Substitutions in a nanobody against carbon monoxide dehydrogenase

The target is carbon monoxide dehydrogenase from Alkalihalobacillus, possibly a single domain of it: MTVAQEVGRVQRHIEDVWGYVKEMNNWAVNMPGYVDYQEVSEDVSLWTLKVEAGMFKRDVEFTVTKTEFIEPTELTFTLKAKKEGIVGSGSFKASIVDEQTTDIEINLQMVGKGMMEGMINNLLAKTLPNQCKELKDNIKQVLESEEVKSK

The starting nanobody, numbered sequentially along its chain, is: QVQLVESGGGLVQAGGSLRLSCAASGNLGPLDEFGWYRQTPGSQRELVATIVSDEGEFAGNTNYVDSVKGRFTISGDNAKNTVYLQMSSLKPEDTAVYYCNLLELDIRTFEASSYWGQGTQVTVSS

Predicted starting complex, target first:
């Protein structure tokens, strides 16, 4: 089991933060190695991410399923890469600091299952911490951009 | 095509030590998992220990069955493509044929190939 957590302080009102983060497309496009996002249903999407670790380079398709959304403070989802034998979950939490400042927490966890789980868990340990960090940094940057703030 | 050759088995008194070696030859891929398994007559092969090799480096990503934790250590030598099982505090119940296994991942197809050595006998006398 690989677990990654990132915290950040975003210069944005919590409802603006929620409005962006509640859309799973905005998670996918901010992941390192983003390739594609496809809506399957209201709660299910397919994310294609290029994962690189040393000589390992592969486009991985994750099925992402929303689980619990509690506006404007919390959401959770599951993820699965069936071909690679990866299962996992993610969460977001937000809390008000003041009118224009929100603290955020992003959690991701993944585990390899099956015959190749040792090798998959080795790759997850090398990649997931940076993926979580870049996701948080990219979301913060978008939310704090002057274009997003202007409305 | 990969071949595995085990060595280092033998007869040892209880409380003694042995070091098993598994030398791999052929073209190894960039991500592999070596394992030691053991088998007694009439039983299935049982996992003993595993170690992951990532781009030729044995990075301490190891796993052990509970009955050998603290007594056995798996390690590797990148330069020799060789994996070792250092066995200490040996007990009669450790008596078995020990096999080296390699799982090799094909990154493009995400399929694994499994290779086995011929085995080496370990006998622990009381």
């Amino acid at each position: 089991m690989t677990v990654a957590q990132e915290v950040g302080r975003v210069q944005r009102h919590i409802e603006d933060v929620w409005g962006y983060v509640k859309e799973m497309n905005n998670w996918a496009v901010n992941m390192p190695g983003y390739v594609d996002y496809q809506e399957v249903s209201e709660d299910v999407s397919l994310w294609t991410l290029k994962v690189e670790a040393g000589m390992f380079k592969r486009d991985v398709e994750f099925t992402v399923t929303k689980t619990e959304f509690i506006e404007p403070t919390e959401l959770t989802f599951t993820l699965k890469a069936k071909k690679e034998g990866i299962v996992g979950s993610g969460s977001f939490k937000a809390s008000i600091v003041d009118e224009q400042t929100t603290d955020i927490e992003i959690n991701l966890q993944m585990v390899g299952k099956g015959m190749m789980e040792g090798m998959i868990n080795n790759l997850l340990a090398k990649t997931l911490p940076n993926q979580c960090k870049e996701l948080k940094d990219n979301i913060k940057q978008v939310l704090e951009s002057e274009e997003v703030k202007s409305k | 095509q990969v071949q595995l050759v085990e060595s280092g088995g033998g007869l040892v008194q209880a409380g003694g030590s042995l070091r098993l070696s598994c030398a791999a030859s052929g073209n190894l891929g960039p991500l592999d998992e070596f394992g030691w398994y053991r088998q007694t007559p009439g039983s299935q092969r049982e996992l003993v220990a595993t170690i992951v090799s990532d781009e030729g480096e044995f990075a301490g990503n190891t796993n052990y069955v509970d009955s050998v934790k603290g007594r056995f250590t798996i390690s590797g030598d990148n330069a020799k493509n060789t994996v070792y099982l250092q066995m200490s505090s040996l007990k009669p119940e450790d008596t078995a044929v020990y096999y080296c296994n390699l799982l090799e991942l094909d990154i493009r197809t995400f399929e694994a190939s499994s290779y086995w050595g011929q085995g080496t006998q370990v006998t622990v006398s009381s």

All structures and outcomes here are computed predictions, untested by experiment.

The binder with L31R+L103P is predicted to be far weaker than the starting design. Its L31, in CDR1, lies against the target's M119 and L123, and its L103, in CDR3, against M115 and M119. The variant finds no reliable binding position. A charge among greasy side chains and a proline constraining the backbone are both plausible culprits.

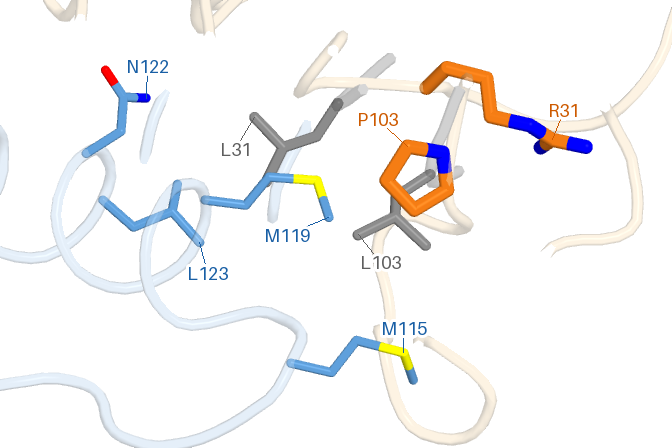
L31R+L103P laid onto the earlier pose near target M115, M119 and L123, with old side chains gray, new ones orange and target residues blue. Throughout, dashed lines are the polar contacts of just the one model drawn; a bond that most other predictions lack is treated as absent in the text.

Should T109E+F110R be adopted, the target is expected to be held far more weakly. In CDR3, T109 only grazes the target's K83, but F110 nestles among its F56, R58, E84, M116 and I120. The modelled complex becomes uncertain, perhaps because arginine suits that partly hydrophobic pocket poorly, though the glutamate may contribute.

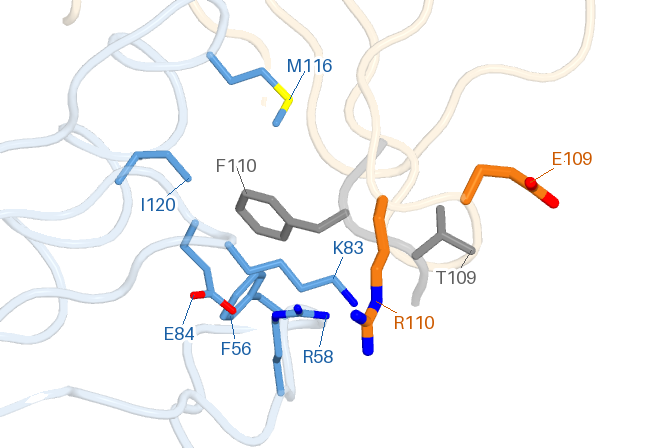
T109E+F110R laid onto the earlier pose, with target F56, R58, K83, E84, M116 and I120.

With R108E, the binder is predicted to grip better, and this becomes the best design so far. R108, in CDR3, makes a backbone hydrogen bond to the target's R58, whereas E108 hardly reaches it. The contacts do not explain the gain, though removing a positive charge near the target's K57 and R58 may ease repulsion.

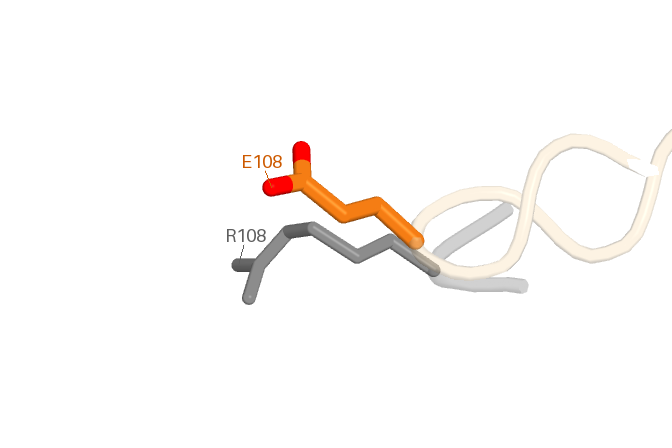
R108E, with no target residue close enough to be drawn.

The L31I+L105I variant is a far weaker predicted binder than the best design so far. Both binder leucines rest on the target's M119, with L31 also reaching L123 and L105, in CDR3, reaching M116. No dependable pose survives. Isoleucine is equally greasy but branches nearer the backbone, so shape probably matters at one or both sites.

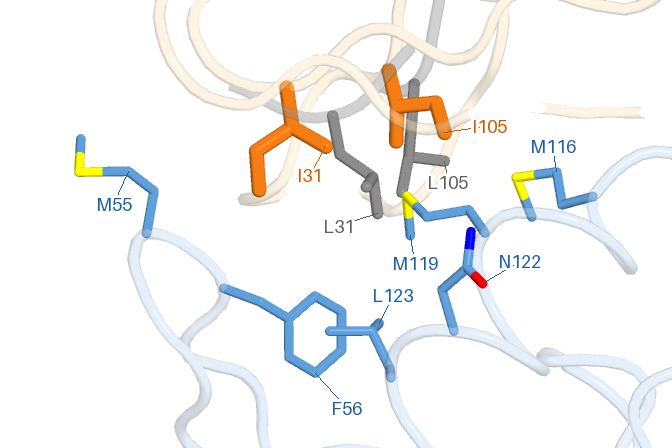
L31I+L105I, with target M116, M119 and L123.

If E55D is adopted, the modelled hold on the target weakens. The binder's E55, in CDR2, lies along the target's G54 and M55 and hydrogen-bonds to the M55 backbone. Aspartate, a carbon shorter, only brushes M55, and in this setting the lost bond may account for the decline.

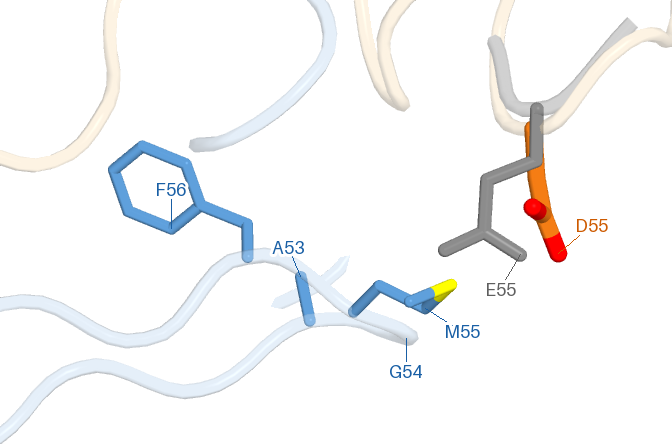
E55D, with target G54 and M55.

With L103I+F110Q, the predicted grip is far worse. The binder gives up the leucine against target M115 and M119 and the ring in the pocket beside target F56, and can no longer be placed with confidence. Either the altered branching or the polar amide could be responsible.

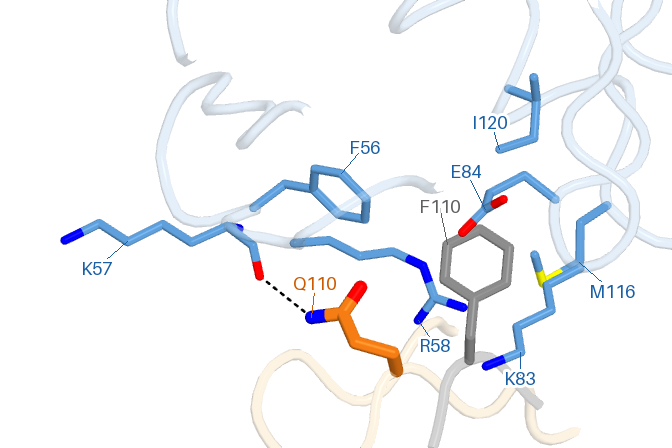
F110Q, with target F56, R58, E84, M116 and I120.

The binder with F110Y alone is also computed to be far weaker, with no trustworthy pose. Only a hydroxyl has been added to the ring that sits among the target's F56, R58, E84, M116 and I120. An aromatic ring is evidently not sufficient, and the hydroxyl may lack room or a partner.

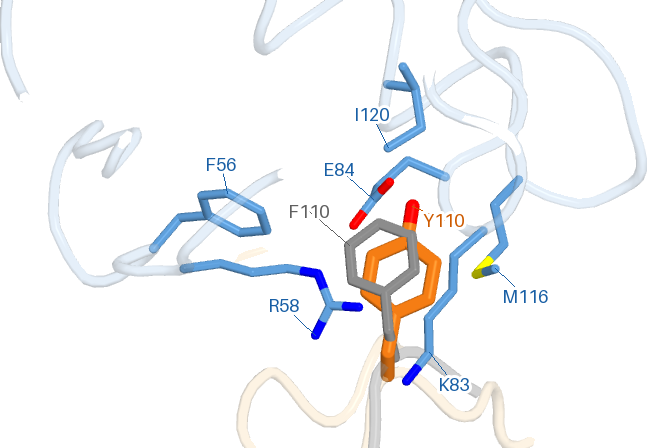
F110Y, with target F56, R58, E84, M116 and I120.

Should D54F+A112P be adopted, the target is predicted to be held more tightly, and both substitutions are carried forward. In CDR2, D54 hydrogen-bonds to the target's N122 and forms a salt bridge with K126; F54 trades these for packing against A53, L123 and K126. In CDR3, P112 keeps the alanine's contact with target M116 and adds M115. Extra nonpolar burial may outweigh the lost polar bonds, and proline may steady the loop, but their shares cannot be separated.

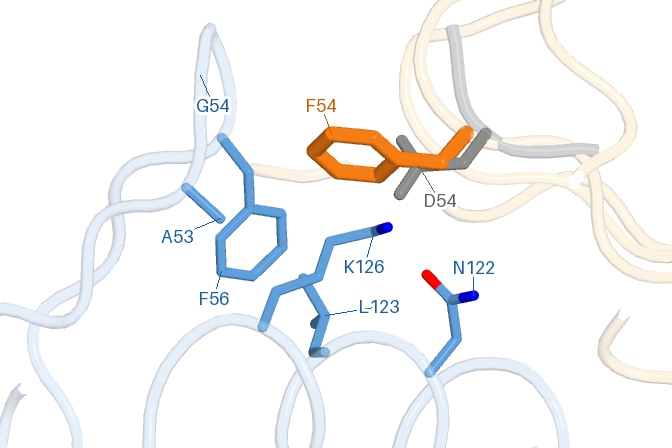
D54F, with target A53, N122, L123 and K126.

With L31F+V52L, the binder is expected to grip far worse. Its L31 meets the target's M119 and L123, while V52, in CDR2, fits against G118, M119 and N122. Enlarging both leaves no convincing complex, possibly because they crowd the same stretch of target helix.

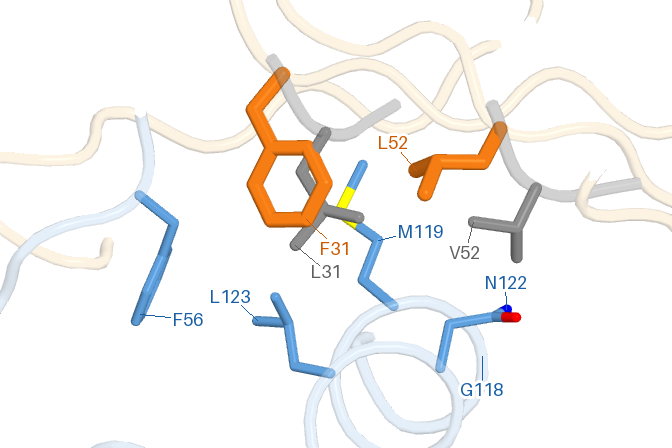
L31F+V52L, with target G118, M119, N122 and L123.

The T109S+F110I variant is predicted to bind far more weakly, and its placement is unresolved. The binder's T109 only skims target R58 and K83, so suspicion falls on replacing the broad F110 ring, which now also touches K83, with a smaller branched group. The serine's effect is not isolated, however.

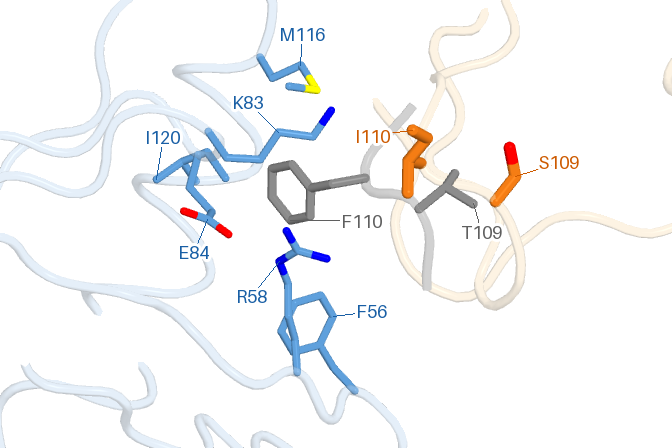
T109S+F110I laid onto the earlier pose, with target F56, R58, K83, E84, M116 and I120.

If I107L+F110Y is adopted, the computed hold is far weaker. In CDR3, L107 touches the target's F56 just as isoleucine does. Y110 retains target R58, E84 and I120 but loses F56, K83 and M116. This suggests the tyrosine seats poorly, consistent with its result alone.

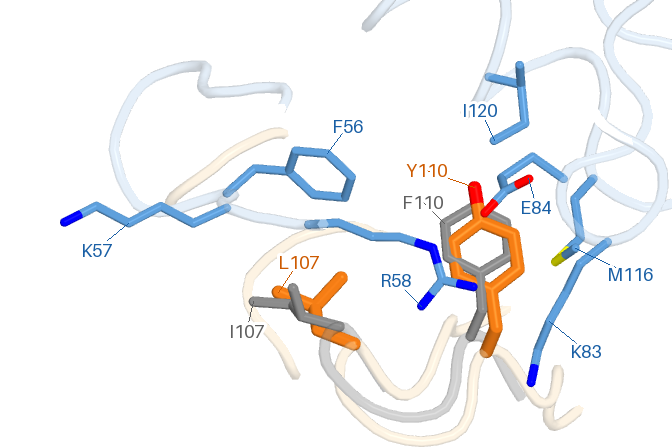
I107L+F110Y, with target F56, R58, K83, E84, M116 and I120.

With E55D+F110W, the predicted grip improves, giving a new best design so far. W110 meets the same target residues as phenylalanine, and this time the binder's D55 preserves the packing on target G54 and M55 and the bond to the M55 backbone. CDR1 shifts too: P30 gains target M55 and F56, and L31 exchanges L123 for F56, while V52 in CDR2 loses G118. Since E55D alone was unfavorable, the larger ring may fill the pocket better and let aspartate reach, but tryptophan is not tested alone.

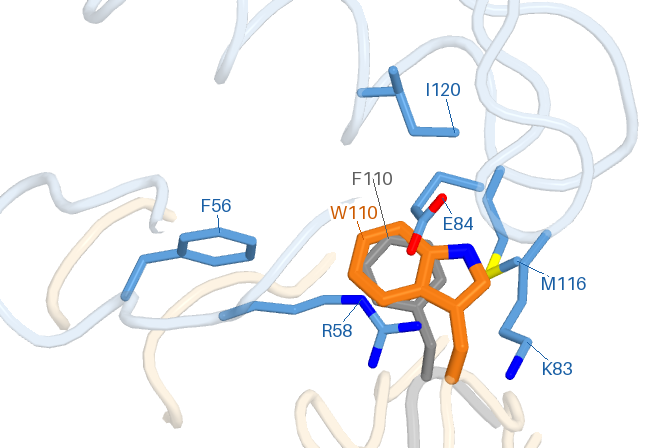
F110W, with target F56, R58, K83, E84, M116 and I120.

The binder with F54Y+E108F is a far weaker predicted hit than the best design so far. Y54 keeps the packing on target A53 and K126 and adds a hydrogen bond to the A53 backbone, while F108 retains the backbone bond to target R58 that E108 makes by now. These contacts do not explain the drop, although losing the negative charge would fit the earlier R108E result.

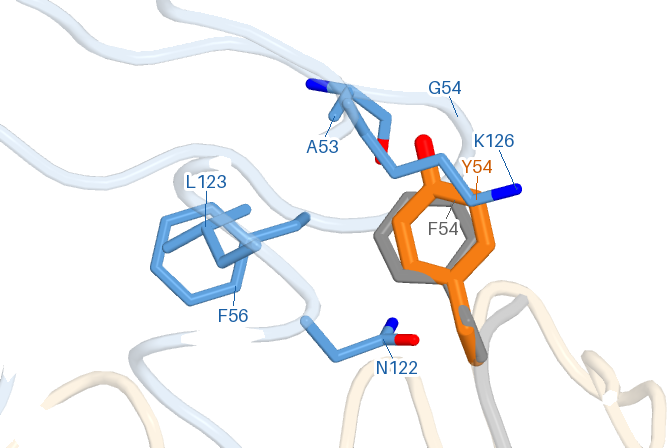
F54Y, with target A53 and K126.

Should G29S+D55E be adopted, the target is expected to be held more weakly. In CDR1, serine loses the glycine's faint contact with target M55, and the binder's E55 loses the backbone bond, merely grazing target G54, M55 and F56. Binder L31 and F54 regain target L123 and V52 regains G118, but P30 leaves M55, and L31 and W110 leave F56. The preferred acid length may depend on its surroundings, though the serine could also cause this shift.

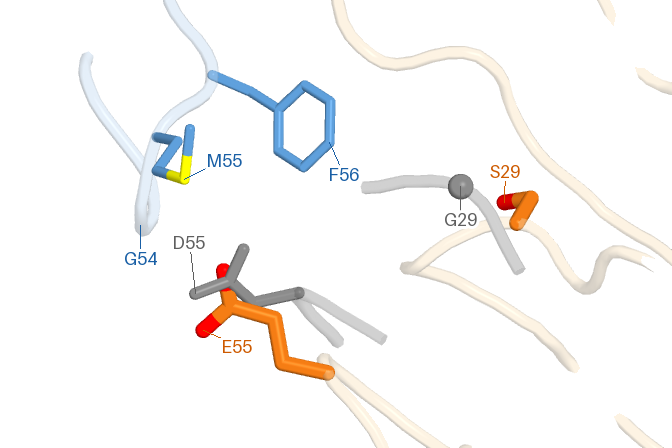
G29S+D55E, with target G54, M55 and F56.

With P30I+L31M, the modelled grip is better, and this becomes the best design so far. The CDR1 partners are unchanged: I30 meets target M55 and F56, and M31 meets F56 and M119. The new contacts arise in CDR2, where V52 recovers target G118 and F54 picks up F56 and L123. A flexible methionine or a backbone freed from proline may help both loops settle.

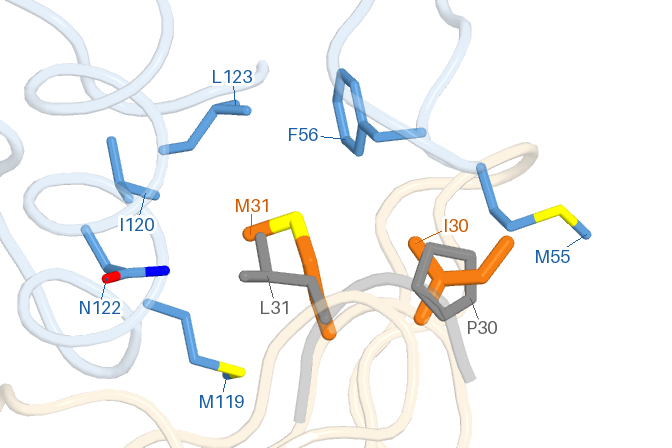
P30I+L31M, with target M55, F56 and M119.

The D32N+S114R variant is predicted to bind about as well as the best design so far, and is not kept. In CDR1, N32 grazes target M119 as aspartate does, and in CDR3, R114 just reaches M115, where serine has no lasting contact. Both seem too peripheral to matter much.

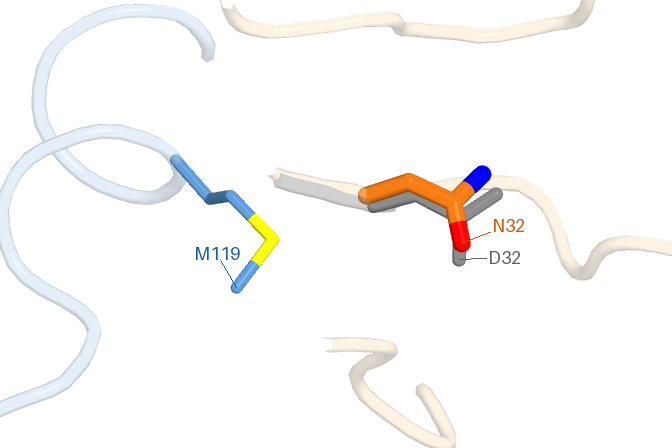
D32N, with target M119.

The best design overall carries P30I+L31M+D54F+E55D+R108E+F110W+A112P. It is predicted to bind far better than the start, with a confidently modelled interface.

Its sequence is: QVQLVESGGGLVQAGGSLRLSCAASGNLGIMDEFGWYRQTPGSQRELVATIVSFDGEFAGNTNYVDSVKGRFTISGDNAKNTVYLQMSSLKPEDTAVYYCNLLELDIETWEPSSYWGQGTQVTVSS

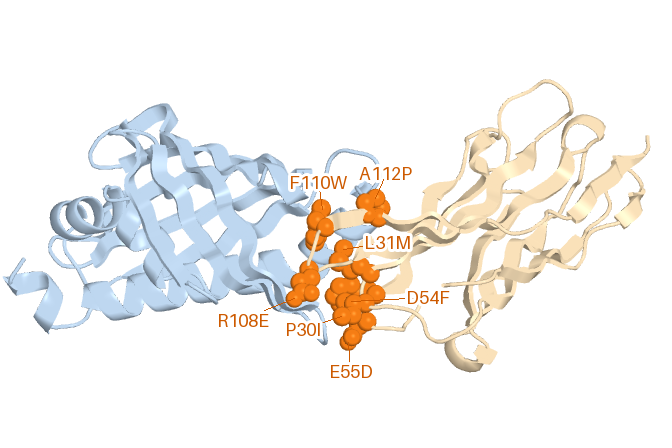
The final complex, with the target pale blue, the binder pale orange and side chains that differ from the start as orange spheres.

The predictions favor well-fitted nonpolar cover for the target's M55, F56, M115, M116, M119, I120 and L123. Binder position 110 does best with tryptophan or phenylalanine, while variants with tyrosine, arginine, glutamine or isoleucine there all fare far worse. Around target M119, the favored binder residues are methionine or leucine at 31, valine at 52 and leucine at 103 and 105. Paired substitutions that add charge, proline, bulk or different branching at these positions are best avoided. Binder I30, F54 and I107 cover target F56, and P112 covers M115 and M116.

On the polar side, the predictions favor an acid at binder position 55 that reaches the target's M55 backbone, aspartate in the final setting, along with backbone bonds from binder 107 and 108 to target R58 and glutamate over arginine at 108. The salt bridge to target K126 appears dispensable, and close fit seems to count for more than an extra hydrogen bond.